Side-chain swaps in a minibinder for a MerR regulator

The target was a DNA-binding transcriptional MerR regulator.

Target sequence: MDLSIGEVAQRSGLSVHALRFYEREGLFVNPVRRLSNGRRIYHEEDLEWLAICTKLRSSGMSLAVIRQYIELVRQGPGNEHERLELLRRHQNHVEAQIRELQGTLDVMRNKVRIYEDHVARGEADRLWNPSHPDTEQRSEPPCSASQEITQPIRRPRTHAHQDR

Starting binder sequence: QLSPAEIYSQARRMADEVIDARFGPEDEDADEDNEEADAITDRFMNAADEEVQNGTKLLPLLYFLYLQ

Structure prediction before any mutation:
Amino acid sequence: MDLSIGEVAQRSGLSVHALRFYEREGLFVNPVRRLSNGRRIYHEEDLEWLAICTKLRSSGMSLAVIRQYIELVRQGPGNEHERLELLRRHQNHVEAQIRELQGTLDVMRNKVRIYEDHVARGEADRLWNPSHPDTEQRSEPPCSASQEITQPIRRPRTHAHQDR
Amino acid sequence: QLSPAEIYSQARRMADEVIDARFGPEDEDADEDNEEADAITDRFMNAADEEVQNGTKLLPLLYFLYLQ
Repeated sequence: MDLSIGEVAQRSGLSVHALRFYEREGLFVNPVRRLSNGRRIYHEEDLEWLAICTKLRSSGMSLAVIRQYIELVRQGPGNEHERLELLRRHQNHVEAQIRELQGTLDVMRNKVRIYEDHVARGEADRLWNPSHPDTEQRSEPPCSASQEITQPIRRPRTHAHQDR
Repeated sequence: QLSPAEIYSQARRMADEVIDARFGPEDEDADEDNEEADAITDRFMNAADEEVQNGTKLLPLLYFLYLQ
């Protein structure tokens, strides 16, 4: 069944500009055909490949790598091992990102547990008293997504207060 | 922090808004090539790729520069 660029845009959720971009970047397995009047014409198979490209981009795969995958597909049967290896490399990358995020989550869970225990005992104000003898050199964090690295939430002066 | 899908969706919306501002909205079945619109699309999509791969926040700057 032949589809216009507008029909493909509606079914893919991409704008016509994005579809022309994908064509320029070589992301269609089959070259986009033209009618005698110059209008682009697509087939149902093009939508299936476009959906695959969209999922791969959503996983963080670069256009360069997606283009390599498309080229392997265009070459026809016989290179399935190469396709697998390309996809496996990206899988490993995504798995590494997941491990990094899980490590960050573990840090945050521990900080939350410490604060929960302190709040339960009514000692929350002591977390912010750097003049107390048990204050570490540079701790502080108020929630510090914008400031702290990985340590206990420190106050403005706990980790870096020696010169100020 | 935006996911890759969110970054690409944002880039597409920004490019479309800039193109609409410069050339007016197109109907849903528009199929005419426009080299200037294509260049705008390329810049936003390439900026999105850069953000997804390297974390560089180019999209807001690019959007600002086009709509000023």

All structures were predicted, and every effect on binding was computed from those models rather than measured.

The first variant, p.Asp31Ser, ranked about level with the starting design, which remained the baseline. In the binder's loop, Asp31 had rested against target Ile5, Arg39 and Arg40, with hydrogen bonds and a salt bridge to Arg40. The neutral serine lay against target Gly38 instead, and binder Asp29 lost its salt bridge to target Arg39. New contacts may have compensated, including a salt bridge from binder Glu26 to target Arg20.

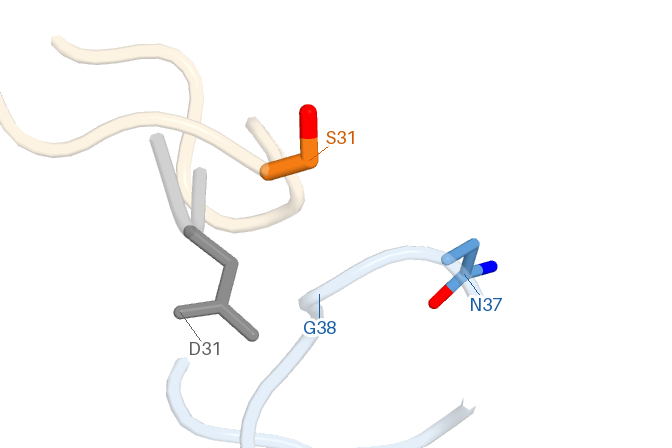
The p.Asp31Ser swap, with the old binder laid onto the new pose, the old side chain in gray, the new one in orange and target Asn37 and Gly38 in blue. Throughout, dashed lines are the polar contacts of just the one model drawn; some don't hold up in repeat predictions, and the text doesn't count them.

The swap p.Glu28His left the ranking essentially unchanged. Both side chains at this loop position only grazed target Gly6 and Val16. Binder Asp29 again lost its salt bridge to target Arg39, with no evident cost.

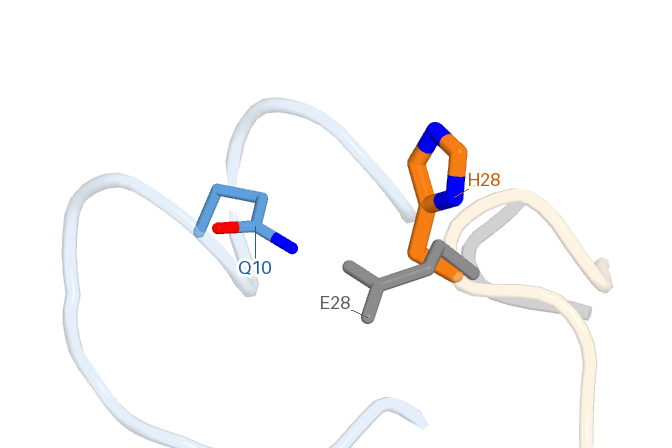
The p.Glu28His swap beside target Gln10.

The calculation strongly disfavored p.Asp38Glu. From the binder's second helix, Asp38 had formed salt bridges with target Arg20 and Arg24, along with a backbone hydrogen bond to Arg24. The variant could not be placed reliably on the target. Glutamate keeps the charge but adds a methylene group, which suggested that the position of the carboxylate mattered.

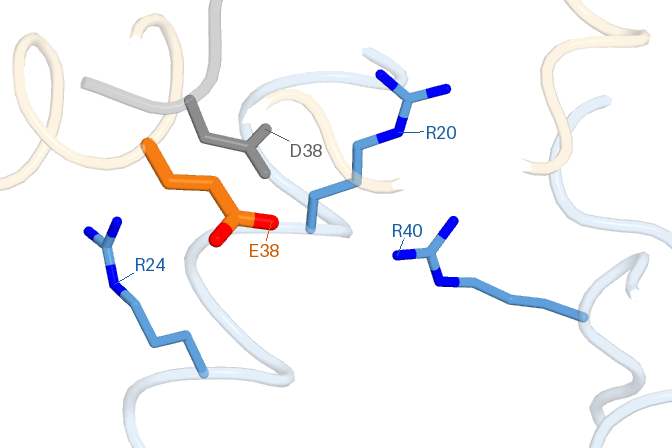
The p.Asp38Glu swap with target Arg20, Arg24 and Arg40.

With p.Ile19Gly, the design ranked worse. Ile19, in the binder's first helix, had leaned against target His17, and without it the predicted arrangement became uncertain. Glycine offers no side chain for packing and tends to loosen helices, and either effect could have contributed.

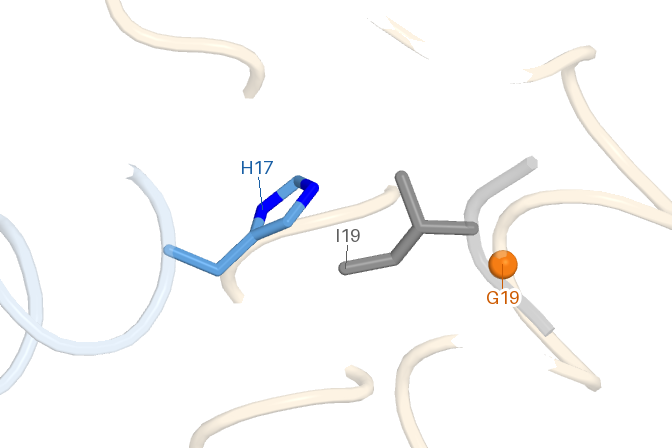
The p.Ile19Gly swap next to target His17.

The variant p.Ala30Thr ranked far worse. The loop alanine had made only glancing contact with target Ile5, Val16 and Arg20, and the threonine version gave no dependable model of the complex. A branched side chain may not have suited the loop's shape, but the contacts did not explain so large a drop.

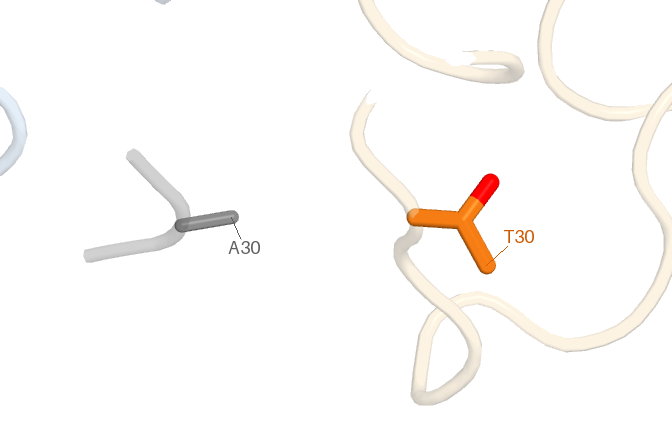
The p.Ala30Thr variant laid onto the earlier design's pose, with no target residue close enough to draw.

The calculation was indifferent to p.Glu28Gln. Glutamine brushed target Gly6 and Val16 just as glutamate had. As with histidine, the result suggested that the negative charge at this loop position contributed little.

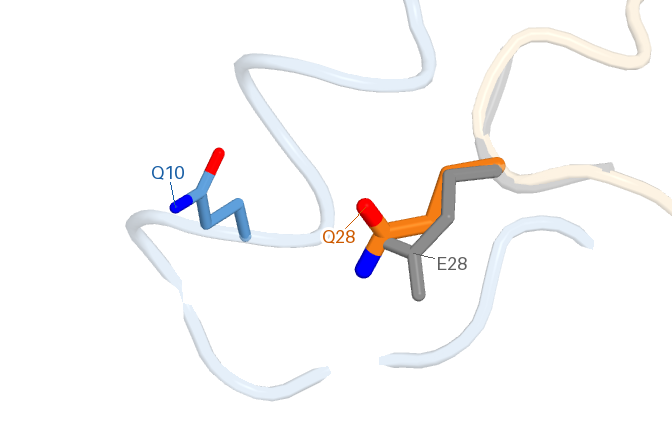
The p.Glu28Gln swap beside target Gln10.

Next, p.Asp38Gln was heavily disfavored. A neutral amide cannot reproduce the salt bridges that binder Asp38 had made to target Arg20 and Arg24, and the prediction did not settle on a binding mode. Since the charged glutamate had also ranked far worse, lost charge was probably not the whole explanation.

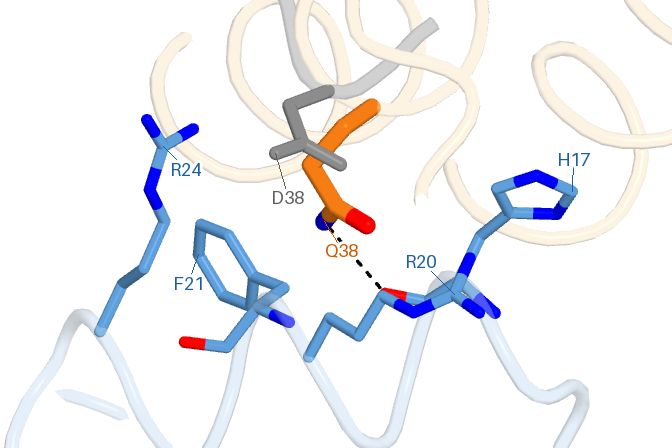
The p.Asp38Gln swap among target His17, Arg20, Phe21 and Arg24.

The swap p.Arg12Gln ranked far better and became the new baseline. In the binder's first helix, Arg12 had simply rested on target Leu14. Glutamine hydrogen-bonded to the backbone of target Gly13 and Ser15 and fitted against Leu14, Ser15 and Ala18. Its amide can both donate and accept hydrogen bonds, which plausibly suited the exposed backbone of this target loop. Removing a positive charge near an arginine-rich surface may also have helped. The gain came despite the loss of a backbone hydrogen bond from binder Asp31 to target Arg40.

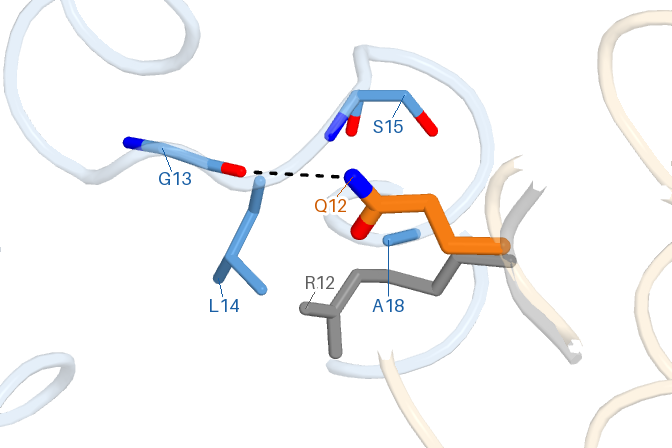
The p.Arg12Gln swap with target Gly13, Leu14, Ser15 and Ala18.

Against the baseline now carrying Gln12, p.Ile19Ser ranked far worse. The small polar serine scarcely reached target His17, which isoleucine had covered. Binder Asp29 also lost its hydrogen bonds to target Ser4 and Gly6, while binder Glu26 gained a salt bridge to target Arg20 and binder Asp31 regained its backbone bond to target Arg40. Together with the glycine result, this pointed to a need for nonpolar bulk at position 19.

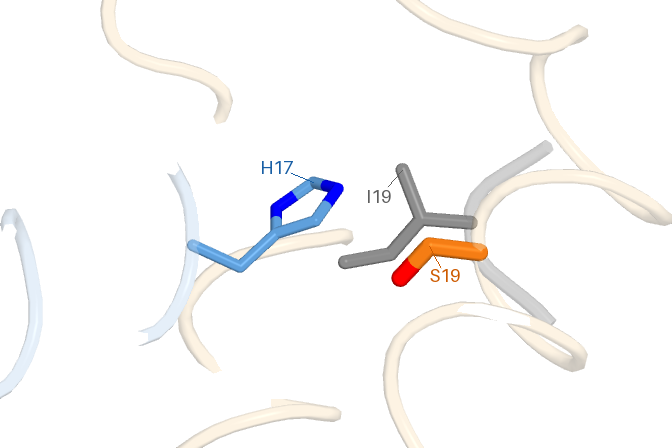
The p.Ile19Ser swap next to target His17.

A large fall in rank followed p.Met45Pro. Met45, in the binder's second helix, had lain across target Ala18 and Phe21, a nonpolar patch suited to its flexible side chain. No trustworthy complex emerged for the variant. Proline has less reach and lacks the backbone amide hydrogen that a helix uses, so lost packing and a distorted helix were both plausible causes.

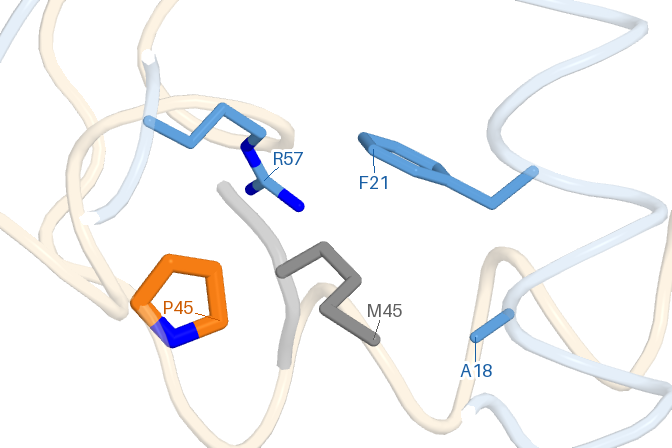
The p.Met45Pro variant laid onto the earlier design's pose, with target Ala18, Phe21 and Arg57.

The calculation favored p.Glu28Pro, which joined Gln12 in the baseline. Proline itself only skimmed target Ile5, Gly6 and Val16, but contacts shifted elsewhere. Binder Glu26 and Asp31 gained salt bridges to target Arg20, and binder Thr41 settled against target Phe21. Binder Asp29 gave up its hydrogen bonds to target Ser4 and Gly6 and its salt bridge to Arg39. Histidine and glutamine had removed the same charge without benefit, so proline's restricted backbone may have helped by holding the loop's acidic groups toward Arg20.

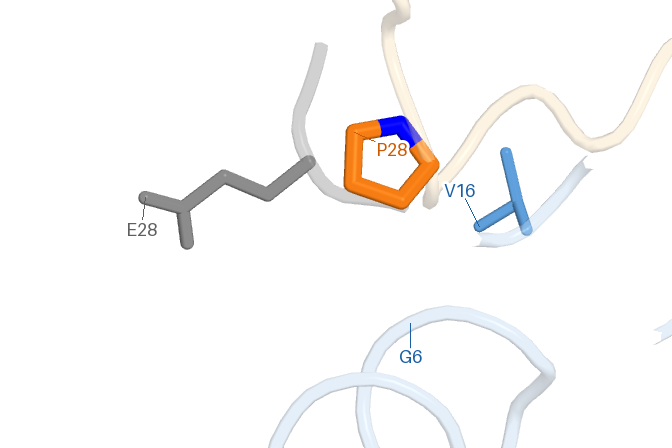
The p.Glu28Pro swap with target Gly6 and Val16.

Little changed in the ranking with p.Ala5Gly, and it was not kept. Near the start of the binder's first helix, alanine and glycine both made only marginal contact with target Ser58, so the methyl group appeared dispensable.

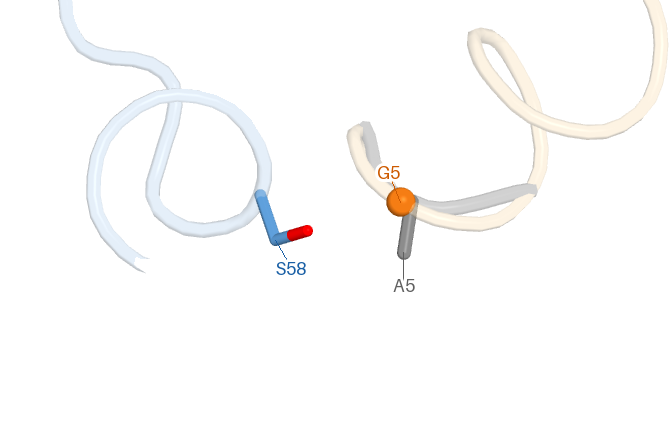
The p.Ala5Gly swap near target Ser58.

The variant p.Asp38Tyr ranked worse than the baseline. Tyrosine lay against target Phe21 and Arg24 and hydrogen-bonded to Glu25, but aspartate's salt bridge and backbone hydrogen bond to Arg24 were gone. Binder Asp42 also lost its bridge to that arginine, although binder Glu35 gained one. Binder Thr41 and Met45 lost their packing with target His17 and Ala18, respectively. The ring seemed to make its own contacts at the expense of its neighbors along the second helix.

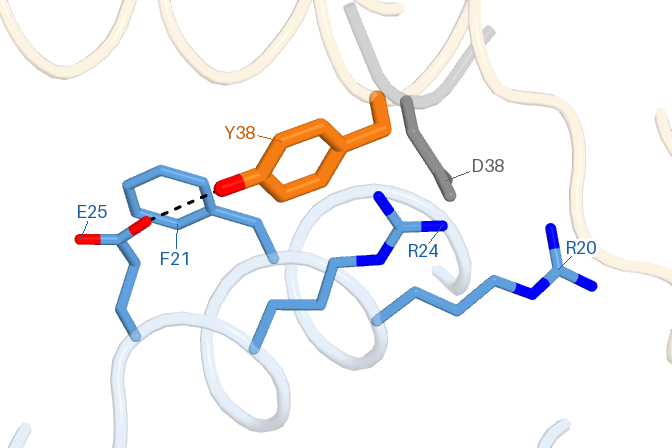
The p.Asp38Tyr swap among target Arg20, Phe21, Arg24 and Glu25.

The swap p.Gln1His was neither favored nor disfavored, and the baseline stood. At the binder's amino terminus, neither residue held a lasting contact with the target.

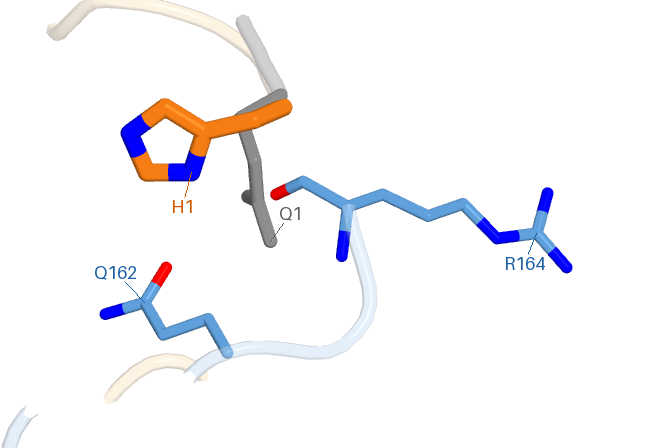
The p.Gln1His swap with target Gln162 and Arg164.

With p.Glu32Leu, the design ranked about the same, so glutamate stayed. Either side chain at this loop position sat just at the edge of target Arg20. Trading an acid for a hydrocarbon to so little effect suggested that not every negative charge in the loop was engaged.

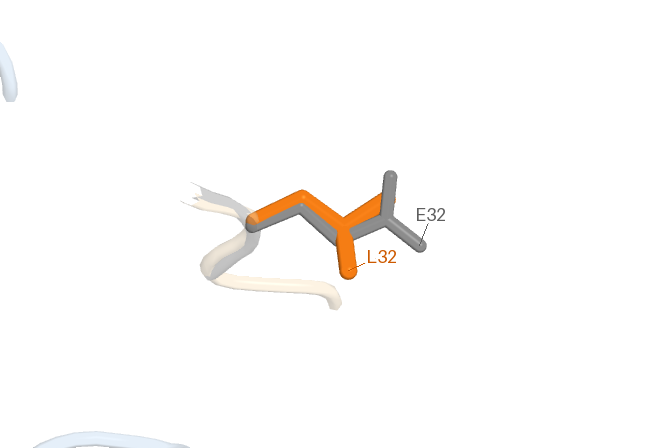
The p.Glu32Leu swap, with no target residue near enough to draw.

The calculation disfavored p.Tyr8Lys. Tyr8, in the binder's first helix, had rested against target Arg57. Lysine kept that contact and added hydrogen bonds to the backbone of target Arg57 and Met61, but it put a positive charge beside the arginine. Binder Pro4 and Ala5 rearranged their contacts around target Ser58 and Ser59, and binder Gln12 lost its bonds to the backbone of target Gly13 and Ser15. Repulsion and the disturbance at Gln12 probably outweighed the new bonds.

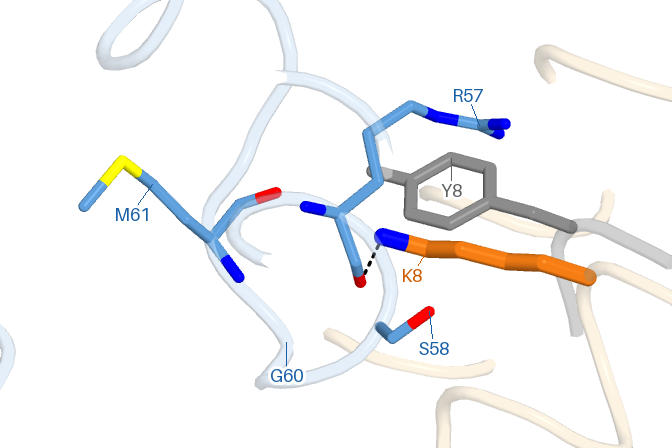
The p.Tyr8Lys swap with target Arg57, Ser58, Gly60 and Met61.

The design ranked far worse with p.Asp42His. In the binder's second helix, Asp42 had paired with target Arg24 while sitting near the like-charged Glu25. Histidine hydrogen-bonded to Glu25 but gave up the salt bridge. Binder Asp38 also lost its backbone bond to target Arg24, binder Asp31 its bridge to target Arg20, and binder Gln12 its contact with target Ala18. Pairing with Arg24 appeared to be worth more than relieving the nearby repulsion.

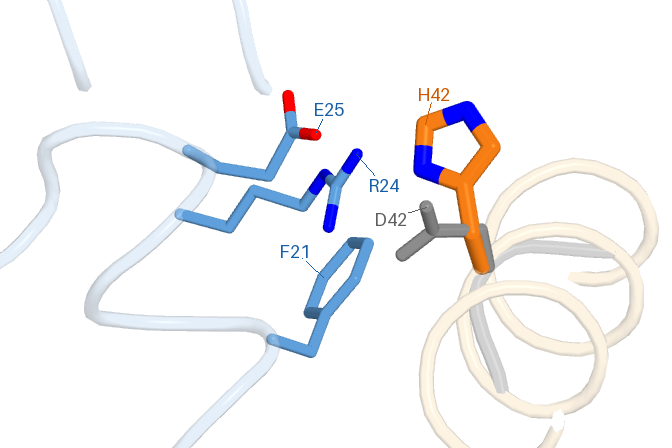
The p.Asp42His swap with target Phe21, Arg24 and Glu25.

The swap p.Glu26Ser was disfavored by the calculation. The loop glutamate had formed a salt bridge with target Arg20, whereas serine hydrogen-bonded to target His17. Arg20 also lost binder Asp31 as a partner and paired with binder Asp33 and Asp38 instead. These replacements apparently did not make up the loss, suggesting that it mattered which acids reached the arginine.

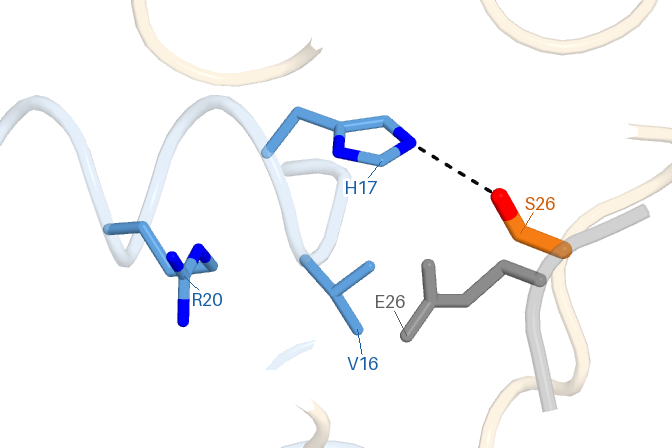
The p.Glu26Ser swap with target Val16, His17 and Arg20.

The best design overall carried p.Arg12Gln + p.Glu28Pro. It ranked far better than the starting binder, and its interface was predicted with confidence.

Final binder sequence: QLSPAEIYSQAQRMADEVIDARFGPEDPDADEDNEEADAITDRFMNAADEEVQNGTKLLPLLYFLYLQ

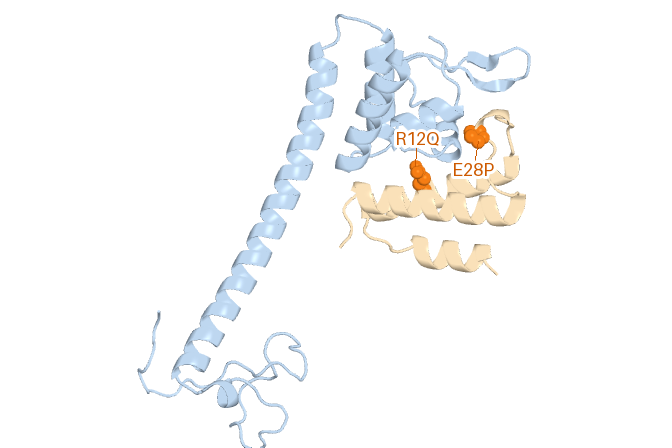
The whole final complex, with the target in pale blue, the binder in pale orange and the side chains from p.Arg12Gln + p.Glu28Pro as orange spheres.

Overall, the predictions favored a binder that met this target's arginines with well-placed acids. On the second helix, that meant aspartates at positions 38 and 42 facing target Arg24. In the loop, it meant Glu26 reaching target Arg20, with a proline at 28 that probably steadied the backbone. Binder Asp31 bridged target Arg20 and Arg40, although serine had been tolerated there in the starting design. Binder Asp33 paired with target Arg34 and Arg40, and binder Asp49 with target Arg57, but neither was varied.

Beyond the salt bridges, the predictions favored a neutral amide at binder position 12 for the backbone of target Gly13 and Ser15. They also preferred nonpolar bulk at 19 against target His17, a helix-compatible nonpolar residue at 45 over target Ala18 and Phe21, and tyrosine over lysine at 8 beside target Arg57. Binder positions 1, 5 and 32 tolerated the swaps tried. The changes to avoid, by these predictions, were positive charge at 8 or 12, small residues at 19, threonine at 30, proline at 45, loss of the acid at 26 or 42, and any of the tested replacements for Asp38, even glutamate.